# Replacing residues in a minibinder against a Saliphagus PadR regulator

The target is a PadR family transcriptional regulator from Saliphagus, or possibly one domain of it.

Target sequence: MADLTGFQRDLLFVLSGMGTPSGSELMSEVEQSQDRPVLHGRLYSNLDELVEAGYIEKGELDGRTNYYALTDEGYEKLRARHEWEQEHLEARPAADAE

Starting minibinder: SNLSEEEAKKFINSLLSKLSSPAGKAGFIARMRDAGYTDEEAENLLVDDFMAAYREKGLDGVLELAEEFPGWPKEEAKKYREERAAQ

Predicted complex (target, then binder):
């Protein structure tokens, strides 16, 4: 996770809720998540980096369309990050929470 | 500026013809092909990305995106920026 950009981490989290989306399905969901447009070049270049890093895999849905899915390594990294985030939020001092 | 979308698209198409460096467009086309698009579809998606940059930041957004491509014609970009600064 320290080696990922915030956008790449967001891609992994959005993907974790979708199973095996196509690139266009993933793009639509990411745009909804961040409430702003996502460039095709940015999306697919970052997906390629995540495939190369071993955090997602790309497969063929049909002769023309690919799908994307988390690997076990990608899922484990997301779970560890989520637990880390949860620990810090739960440690928030009561004075700040007032 | 406040160009119509038609005028902005004409400017973008003109700019993309000047970004005809094989390395820049070829890389984008190859990435889109690997994602399942034809080369014709990939070229349309490139225009769509520039239009989205225009809608977000106007011509400044278009020029910023263009600078991310290898072989971006720096002299032409400088001319466009100088012309805009003079207005």
């Amino acid at each position: 996770m320290a080696d990922l950009t915030g956008f790449q981490r967001d891609l992994l989290f959005v993907l974790s809720g979708m199973g095996t989306p196509s690139g266009s399905e993933l793009m639509s969901e990411v745009e909804q998540s961040q409430d702003r447009p996502v460039l095709h070049g940015r999306l697919y270049s970052n997906l390629d980096e995540l495939v190369e890093a071993g955090y997602i895999e790309k497969g063929e849905l049909d002769g023309r369309t690919n799908y994307y899915a988390l690997t076990d390594e990608g899922y484990e990294k997301l779970r560890a990050r989520h637990e880390w985030e949860q620990e810090h939020l739960e440690a928030r001092p009561a004075a700040d929470a007032e | 500026s406040n160009l119509s979308e038609e005028e902005a698209k004409k400017f973008i198409n003109s700019l993309l013809s000047k970004l005809s460096s094989p390395a820049g467009k070829a890389g984008f086309i190859a990435r889109m092909r690997d994602a399942g698009y034809t080369d014709e579809e990939a070229e349309n998606l490139l225009v769509d990305d520039f239009m989205a940059a225009y809608r977000e930041k106007g011509l400044d957004g278009v020029l910023e995106l263009a600078e991310e491509f290898p072989g971006w014609p720096k002299e032409e970009a400088k001319k466009y920026r100088e012309e805009r600064a003079a207005q």

Nothing was measured at the bench: every structure and every effect on binding here is a computed prediction.

## Step 1: p.Leu45Gln

Leu45, in the binder's third helix, rested against the target's His40. The p.Leu45Gln variant was predicted to bind far more weakly than the running best, at this point the starting design. No reliable bound structure emerged, and the replacement was dropped. A polar amide is probably a poor substitute for leucine's hydrophobic surface beside the histidine ring.

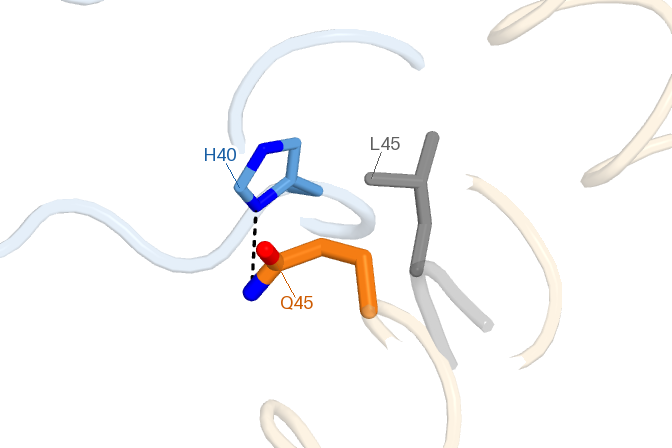
The binder's p.Leu45Gln near target His40, with the old side chain gray, the new one orange and target residues blue. In every panel, a dashed line is a polar contact in that particular model; only those that persist from model to model count as bonds in the text.

## Step 2: p.Glu41Arg

Glu41, also in the binder's third helix, had no lasting contact with the target. With p.Glu41Arg, the binder was expected to bind much less avidly. The model could not place it with confidence, so glutamate stayed. Direct contacts don't explain this, although reversing a charge can disturb longer-range electrostatics or the binder's own fold.

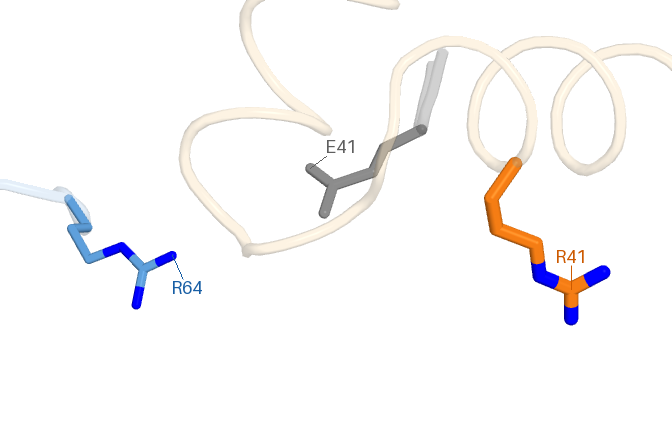
The binder's p.Glu41Arg, shown with target Arg64.

## Step 3: p.Asp49Glu

The binder's Asp49, in the third helix, lay against target Leu39 and His40. It hydrogen-bonded to the His40 side chain and to the backbone of His40 and Gly41. Carrying p.Asp49Glu, the design was modelled as a far weaker binder than the running best. It had no dependable docking arrangement and was set aside. The charge was preserved, so the likely trouble was an extra methylene pushing the carboxylate out of position.

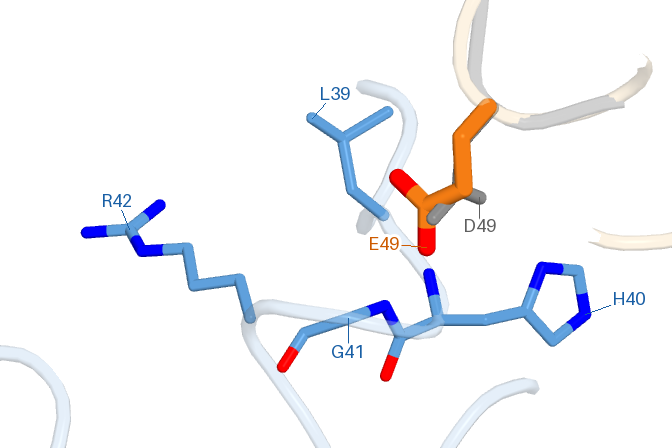
The p.Asp49Glu variant laid onto the earlier design's pose, with target Leu39, His40, Gly41 and Arg42.

## Step 4: p.Arg31Lys

Arg31, in the binder's second helix, leaned on target Tyr44 and Ser45 and formed a salt bridge with Asp48. Given p.Arg31Lys, the binder was predicted to bind about as well as before. Lysine touched only Ser45, and the backbone of binder Asp34 lost a hydrogen bond to target Asn66. Arginine was retained, but its salt bridge seemed to be worth little.

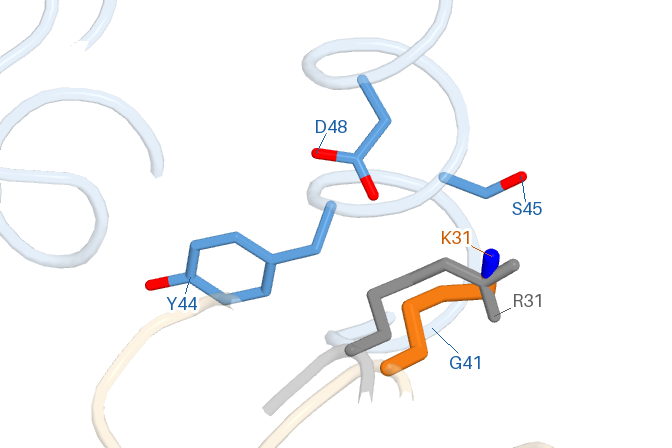
The binder's p.Arg31Lys beside target Gly41, Tyr44, Ser45 and Asp48.

## Step 5: p.Asp34Tyr, p.Gly36Gln and p.Asp49His

The binder's Asp34, in the second helix, formed a salt bridge with target Lys58 and a hydrogen bond from its backbone to Asn66, while sitting near the like-charged Asp48. Gly36, in the following binder loop, grazed target Arg64 and Asn66, and Asp49 held target His40 and Gly41. This triple variant was predicted to show much weaker binding than the running best. It yielded no convincing complex and was discarded. Losing Asp49 is a plausible cause, but the replacements cannot be judged separately.

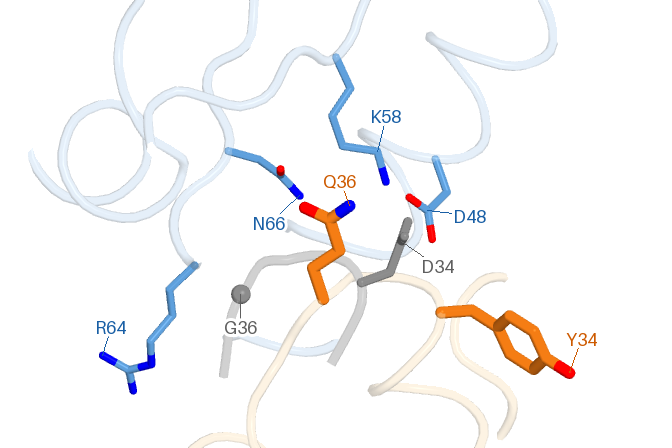
The p.Asp34Tyr and p.Gly36Gln replacements laid onto the earlier design's pose, with target Asp48, Lys58, Arg64 and Asn66.

## Step 6: p.Arg31Leu

The binder's Arg31 still lay over target Tyr44 and Ser45, paired with Asp48. With p.Arg31Leu, the binder was expected to bind more avidly, and this variant became the running best. Leucine gave up the salt bridge but nestled against target Gly41, Tyr44 and Ser45. That stretch of helix appears to reward compact hydrophobic packing more than charge, in keeping with the earlier lysine result.

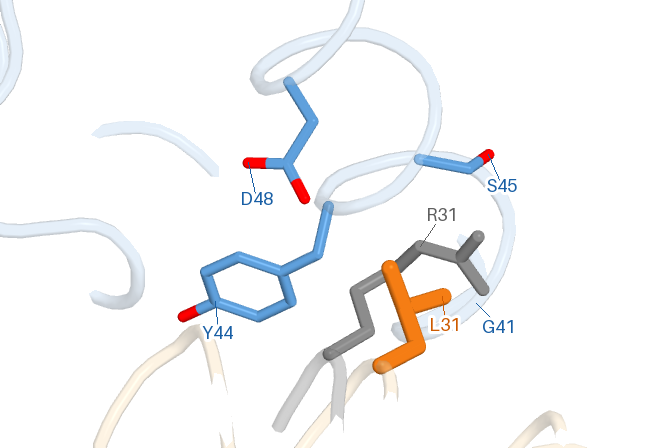
The binder's p.Arg31Leu with target Gly41, Tyr44, Ser45 and Asp48.

## Step 7: p.Asp49Val

In the Leu31 design, binder Asp49 kept its hydrogen bonds to target His40 and Gly41. Carrying p.Asp49Val, the design was computed to be a much weaker binder. The model found no trustworthy way to dock it, and aspartate stayed. Valine is similar in size but cannot accept hydrogen bonds, which would leave the target's backbone amides without their partner.

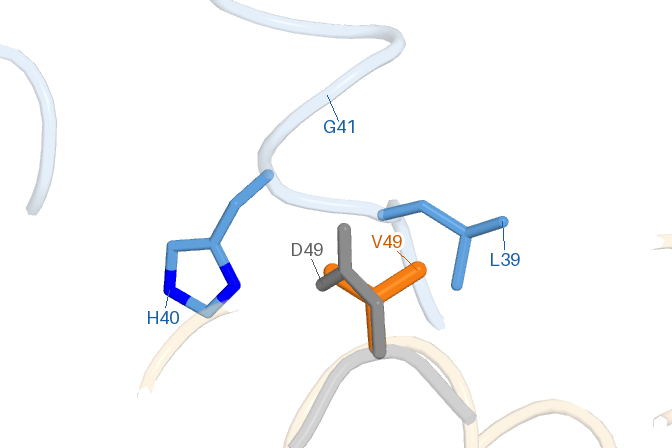
The p.Asp49Val variant laid onto the earlier design's pose, with target Leu39, His40 and Gly41.

## Step 8: p.Asp49Tyr

Besides hydrogen bonding, the binder's Asp49 fitted against target Leu39 and His40. Once given p.Asp49Tyr, the binder was predicted to bind far worse. Its placement was uncertain, and the replacement was rejected. Tyrosine can form hydrogen bonds, but its hydroxyl sits beyond a bulky ring, probably too far out to stand in for a short carboxylate.

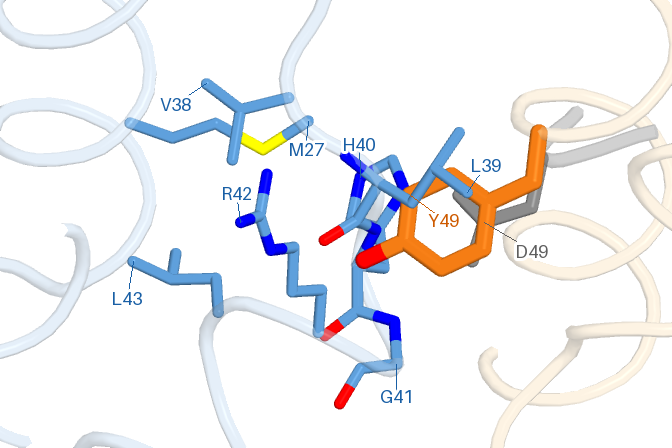
The p.Asp49Tyr variant laid onto the earlier design's pose, with target Met27 and Val38 through Leu43.

## Step 9: p.Tyr37Phe, p.Asp49Trp and p.Leu65Phe

The binder's loop residue Tyr37 packed against target Tyr44 and hydrogen-bonded to it. Binder Asp49 engaged target His40 and Gly41, and Leu65, in the fourth helix, touched target Leu39. The combined variant was expected to bind much more weakly than the running best. No credible complex was found, and none of the replacements was kept. Tryptophan at 49 could be enough to explain that, so little can be concluded about either phenylalanine.

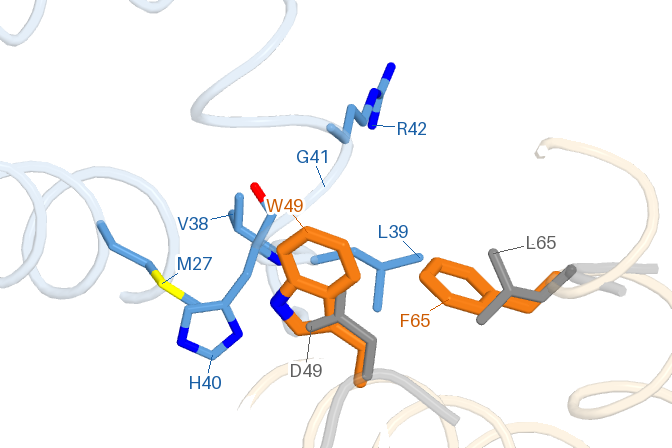
The p.Asp49Trp and p.Leu65Phe replacements laid onto the earlier design's pose, with target Met27 and Val38 through Arg42.

## Step 10: p.Ala35His

Ala35, in the binder's second helix, touched only target Tyr44. With p.Ala35His, the binder was predicted to hold the target more tightly, and the replacement joined Leu31 in the running best. Histidine packed against target Tyr44, Asp48 and Tyr68 and hydrogen-bonded to the last two. Its ring apparently filled space that alanine had left open, while its nitrogens suited the polar groups around it.

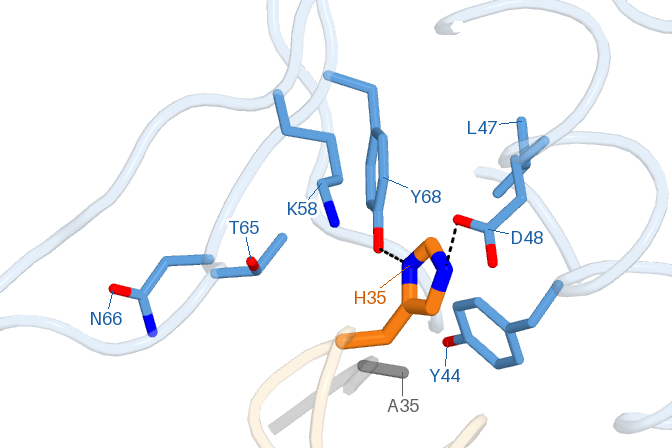
The binder's p.Ala35His among target residues including Tyr44, Asp48, Lys58 and Tyr68.

## Step 11: p.Gly36Phe

Gly36, in the binder's loop, now just brushed target Arg64 and Thr65. Carrying p.Gly36Phe, the design was modelled as a weaker binder than the running best, so glycine stayed. Phenylalanine reached target Gly59, Glu60 and Asn66. Binder His35 gained contacts with target Lys58 and the Tyr44 backbone, while binder Asp34 came close to the like-charged target Asp48. That repulsion, or the loss of glycine's backbone freedom, may have outweighed the added packing.

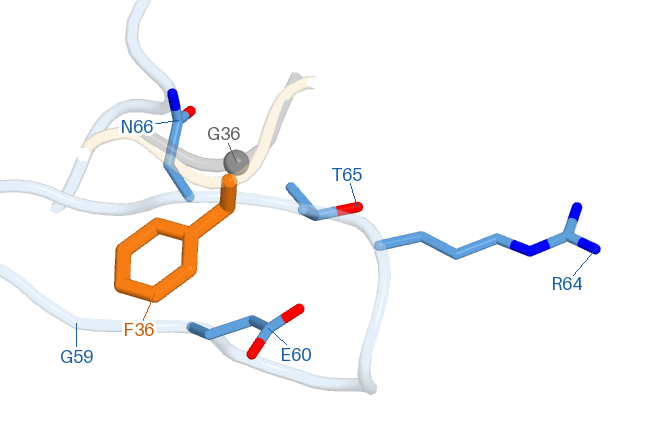
The binder's p.Gly36Phe with target Gly59, Glu60, Arg64, Thr65 and Asn66.

## Step 12: p.Leu31Ala

The binder's Leu31 was resting on target Tyr44 and Ser45. Given p.Leu31Ala, the binder was expected to bind much worse. Alanine made no persistent contact, and neighbouring Met32 lost touch with target His40, so leucine was kept. Arginine, lysine and leucine had all reached the target's helix, which suggests that this position needs more length than a methyl group offers.

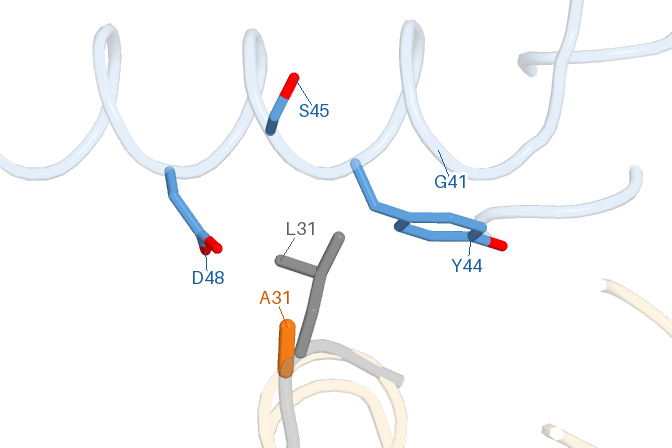
The binder's p.Leu31Ala opposite target Gly41, Tyr44, Ser45 and Asp48.

## Step 13: p.Asp49Glu

With Leu31 and His35 in place, binder Asp49 still bonded to target His40 and the backbone of His40 and Gly41. The p.Asp49Glu variant was predicted to show weaker binding than the running best, and it was not adopted.

This time a complex could be modelled. Glutamate preserved the Leu39 and His40 contacts but lost the hydrogen bond to Gly41. Binder Phe28 and Leu31 picked up packing on target His40 and Gly41, respectively. The improved interface may have cushioned the replacement compared with step 3, but the longer acid still seemed a poorer fit.

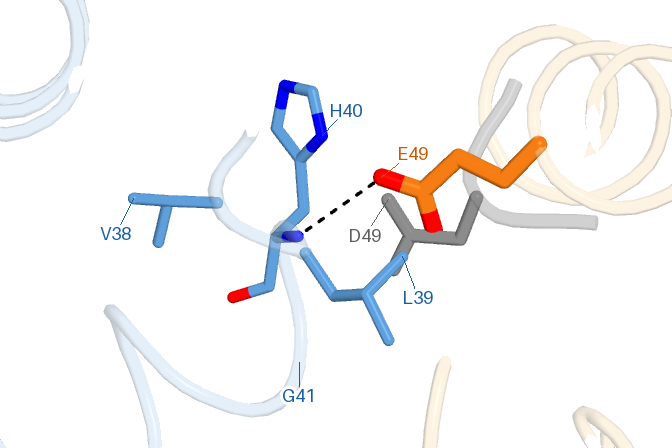
The binder's p.Asp49Glu with target Val38, Leu39, His40 and Gly41.

## Step 14: p.Asp34Glu

In the running best, binder Asp34 used its backbone to hydrogen-bond to target Lys58 and Thr65. With p.Asp34Glu, the binder was expected to bind much as before, and aspartate remained. The Glu34 backbone bonded to target Lys58 and Asn66, and that of binder His35 also reached Asn66, while the longer acid lay near target Asp48. Bonds made through the backbone probably depend little on which acid is present.

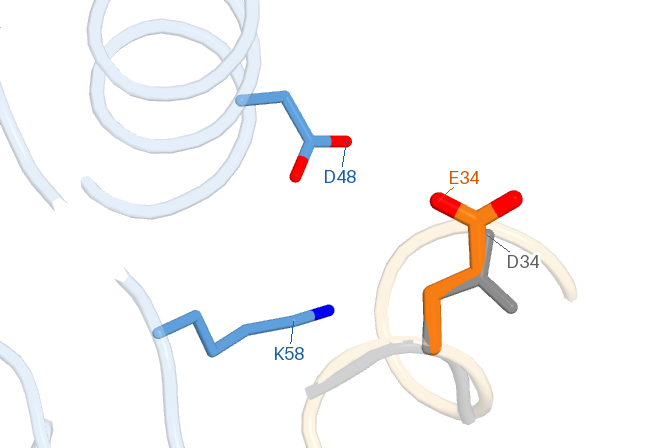
The binder's p.Asp34Glu with target Asp48 and Lys58.

## Step 15: p.His35Asn, p.Glu41Arg and p.Asp49Glu

The binder's His35 sat among target Tyr44, Asp48 and Tyr68, Glu41 had no regular partner, and Asp49 held target His40 and Gly41. Carrying all three replacements, the design was computed to be a far weaker binder. It could not be docked reliably and was abandoned. Both p.Glu41Arg and p.Asp49Glu had been unfavourable alone, so the effect of asparagine at 35 remained unknown.

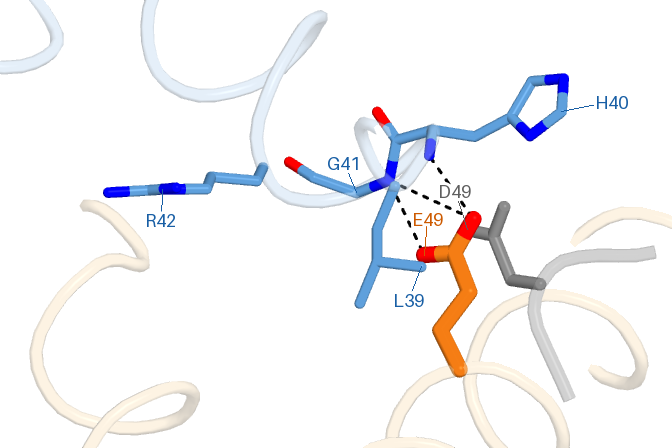
The binder's p.Asp49Glu with target Leu39, His40, Gly41 and Arg42.

## Step 16: p.Gly36Phe, p.Ala52Ile and p.Glu56Trp

The binder's Gly36 skimmed target Arg64 and Thr65. In its third helix, Ala52 scarcely reached target Leu39, and Glu56 made no consistent contact. Given these replacements, the binder was predicted to bind better, and all three entered the running best.

Phe36 again met target Gly59, Glu60 and Asn66. Ile52 packed against target Pro37 and Leu39, and Trp56 against Arg36 and Pro37. Binder Asp34 regained its salt bridge to target Lys58, though it lay near Asp48, and the His35 backbone bonded to Asn66. Binder Met32 lost contact with target His40.

Since p.Gly36Phe alone had been unfavourable, the gain plausibly came from covering the target's loop with Ile52 and Trp56. Neither was tried separately, and the three may have depended on one another.

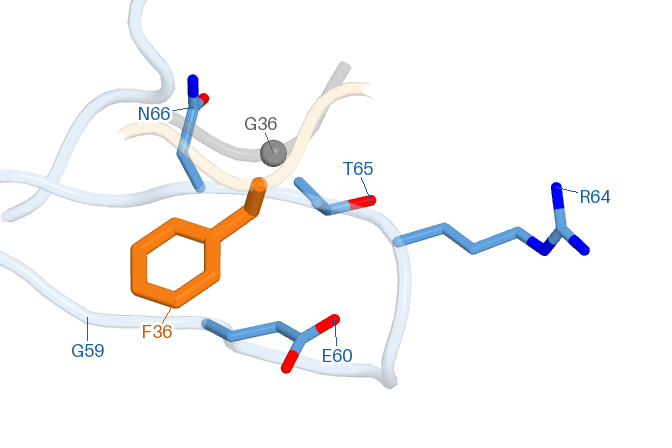
The binder's p.Gly36Phe beside target Gly59, Glu60, Arg64, Thr65 and Asn66.

## Step 17: p.Tyr37Asp

The binder's Tyr37 still offered target Tyr44 both packing and a hydrogen bond. The p.Tyr37Asp variant was expected to bind more weakly than the running best, so tyrosine stayed.

Aspartate only grazed target Gly63 and Arg64. Binder Phe36 shifted from target Gly59 to Tyr44, Leu31 lost Tyr44, and Asp34 lost its salt bridge, although Met32 recovered His40. The tyrosine ring probably helped organize its neighbours as well as making its own contacts.

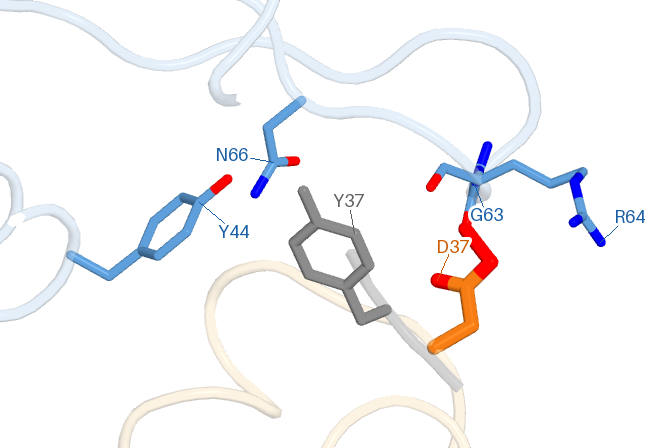
The binder's p.Tyr37Asp with target Tyr44, Gly63, Arg64 and Asn66.

## Step 18: p.Leu31Gln, p.Met32Lys and p.Thr38Leu

The binder's Leu31 and Met32 both pressed on target Tyr44, with Leu31 also touching Ser45. Thr38, in the binder's loop, had no stable target contact. With these replacements, the binder was predicted to bind far less avidly. No well-defined complex emerged, and the running best stood. Putting polar and charged groups into the hydrophobic patch is a likely cause, though no single replacement can be blamed.

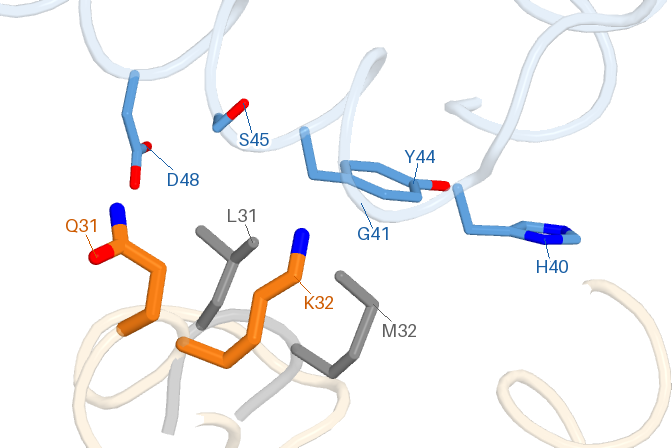
The p.Leu31Gln and p.Met32Lys replacements laid onto the earlier design's pose, with target His40, Gly41, Tyr44, Ser45 and Asp48.

## The final design

The best design overall came from step 16 and carried p.Arg31Leu, p.Ala35His, p.Gly36Phe, p.Ala52Ile and p.Glu56Trp. Its interface was modelled with confidence, and it was predicted to bind far better than the starting design.

Final minibinder: SNLSEEEAKKFINSLLSKLSSPAGKAGFIALMRDHFYTDEEAENLLVDDFMIAYRWKGLDGVLELAEEFPGWPKEEAKKYREERAAQ

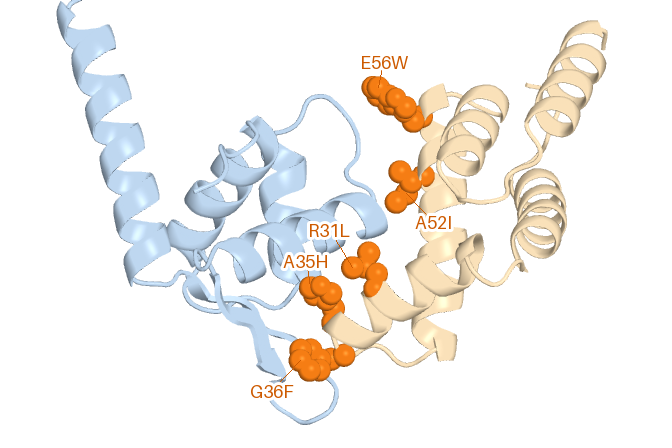
The whole final complex, with the target pale blue, the binder pale orange and side chains that differ from the start as orange spheres.

## What this target wants from a binder

At target His40 and Gly41, the predictions favor a short carboxylate: Asp49 outperformed every alternative tried, even glutamate. Nonpolar binder residues surrounded that site, with Leu45 on His40, Phe28 on Gly41 and Leu65 on Leu39.

Around target Tyr44, they favor hydrophobic and aromatic cover from binder Leu31, Met32 and Tyr37, together with His35, whose ring can both pack and hydrogen-bond to target Asp48 and Tyr68. Binder position 34 accepted either acid. Bulky side chains at 52 and 56 appear to suit the target's Arg36, Pro37 and Leu39, but they were supported only as a set with Phe36, which was unfavourable alone.

The predictions argue against replacing the binder's Asp49, shrinking Leu31 to alanine, making Leu45 polar or exchanging Tyr37 for a small acid. They also disfavor arginine at binder position 41, even though the glutamate there had no steady contact with the target.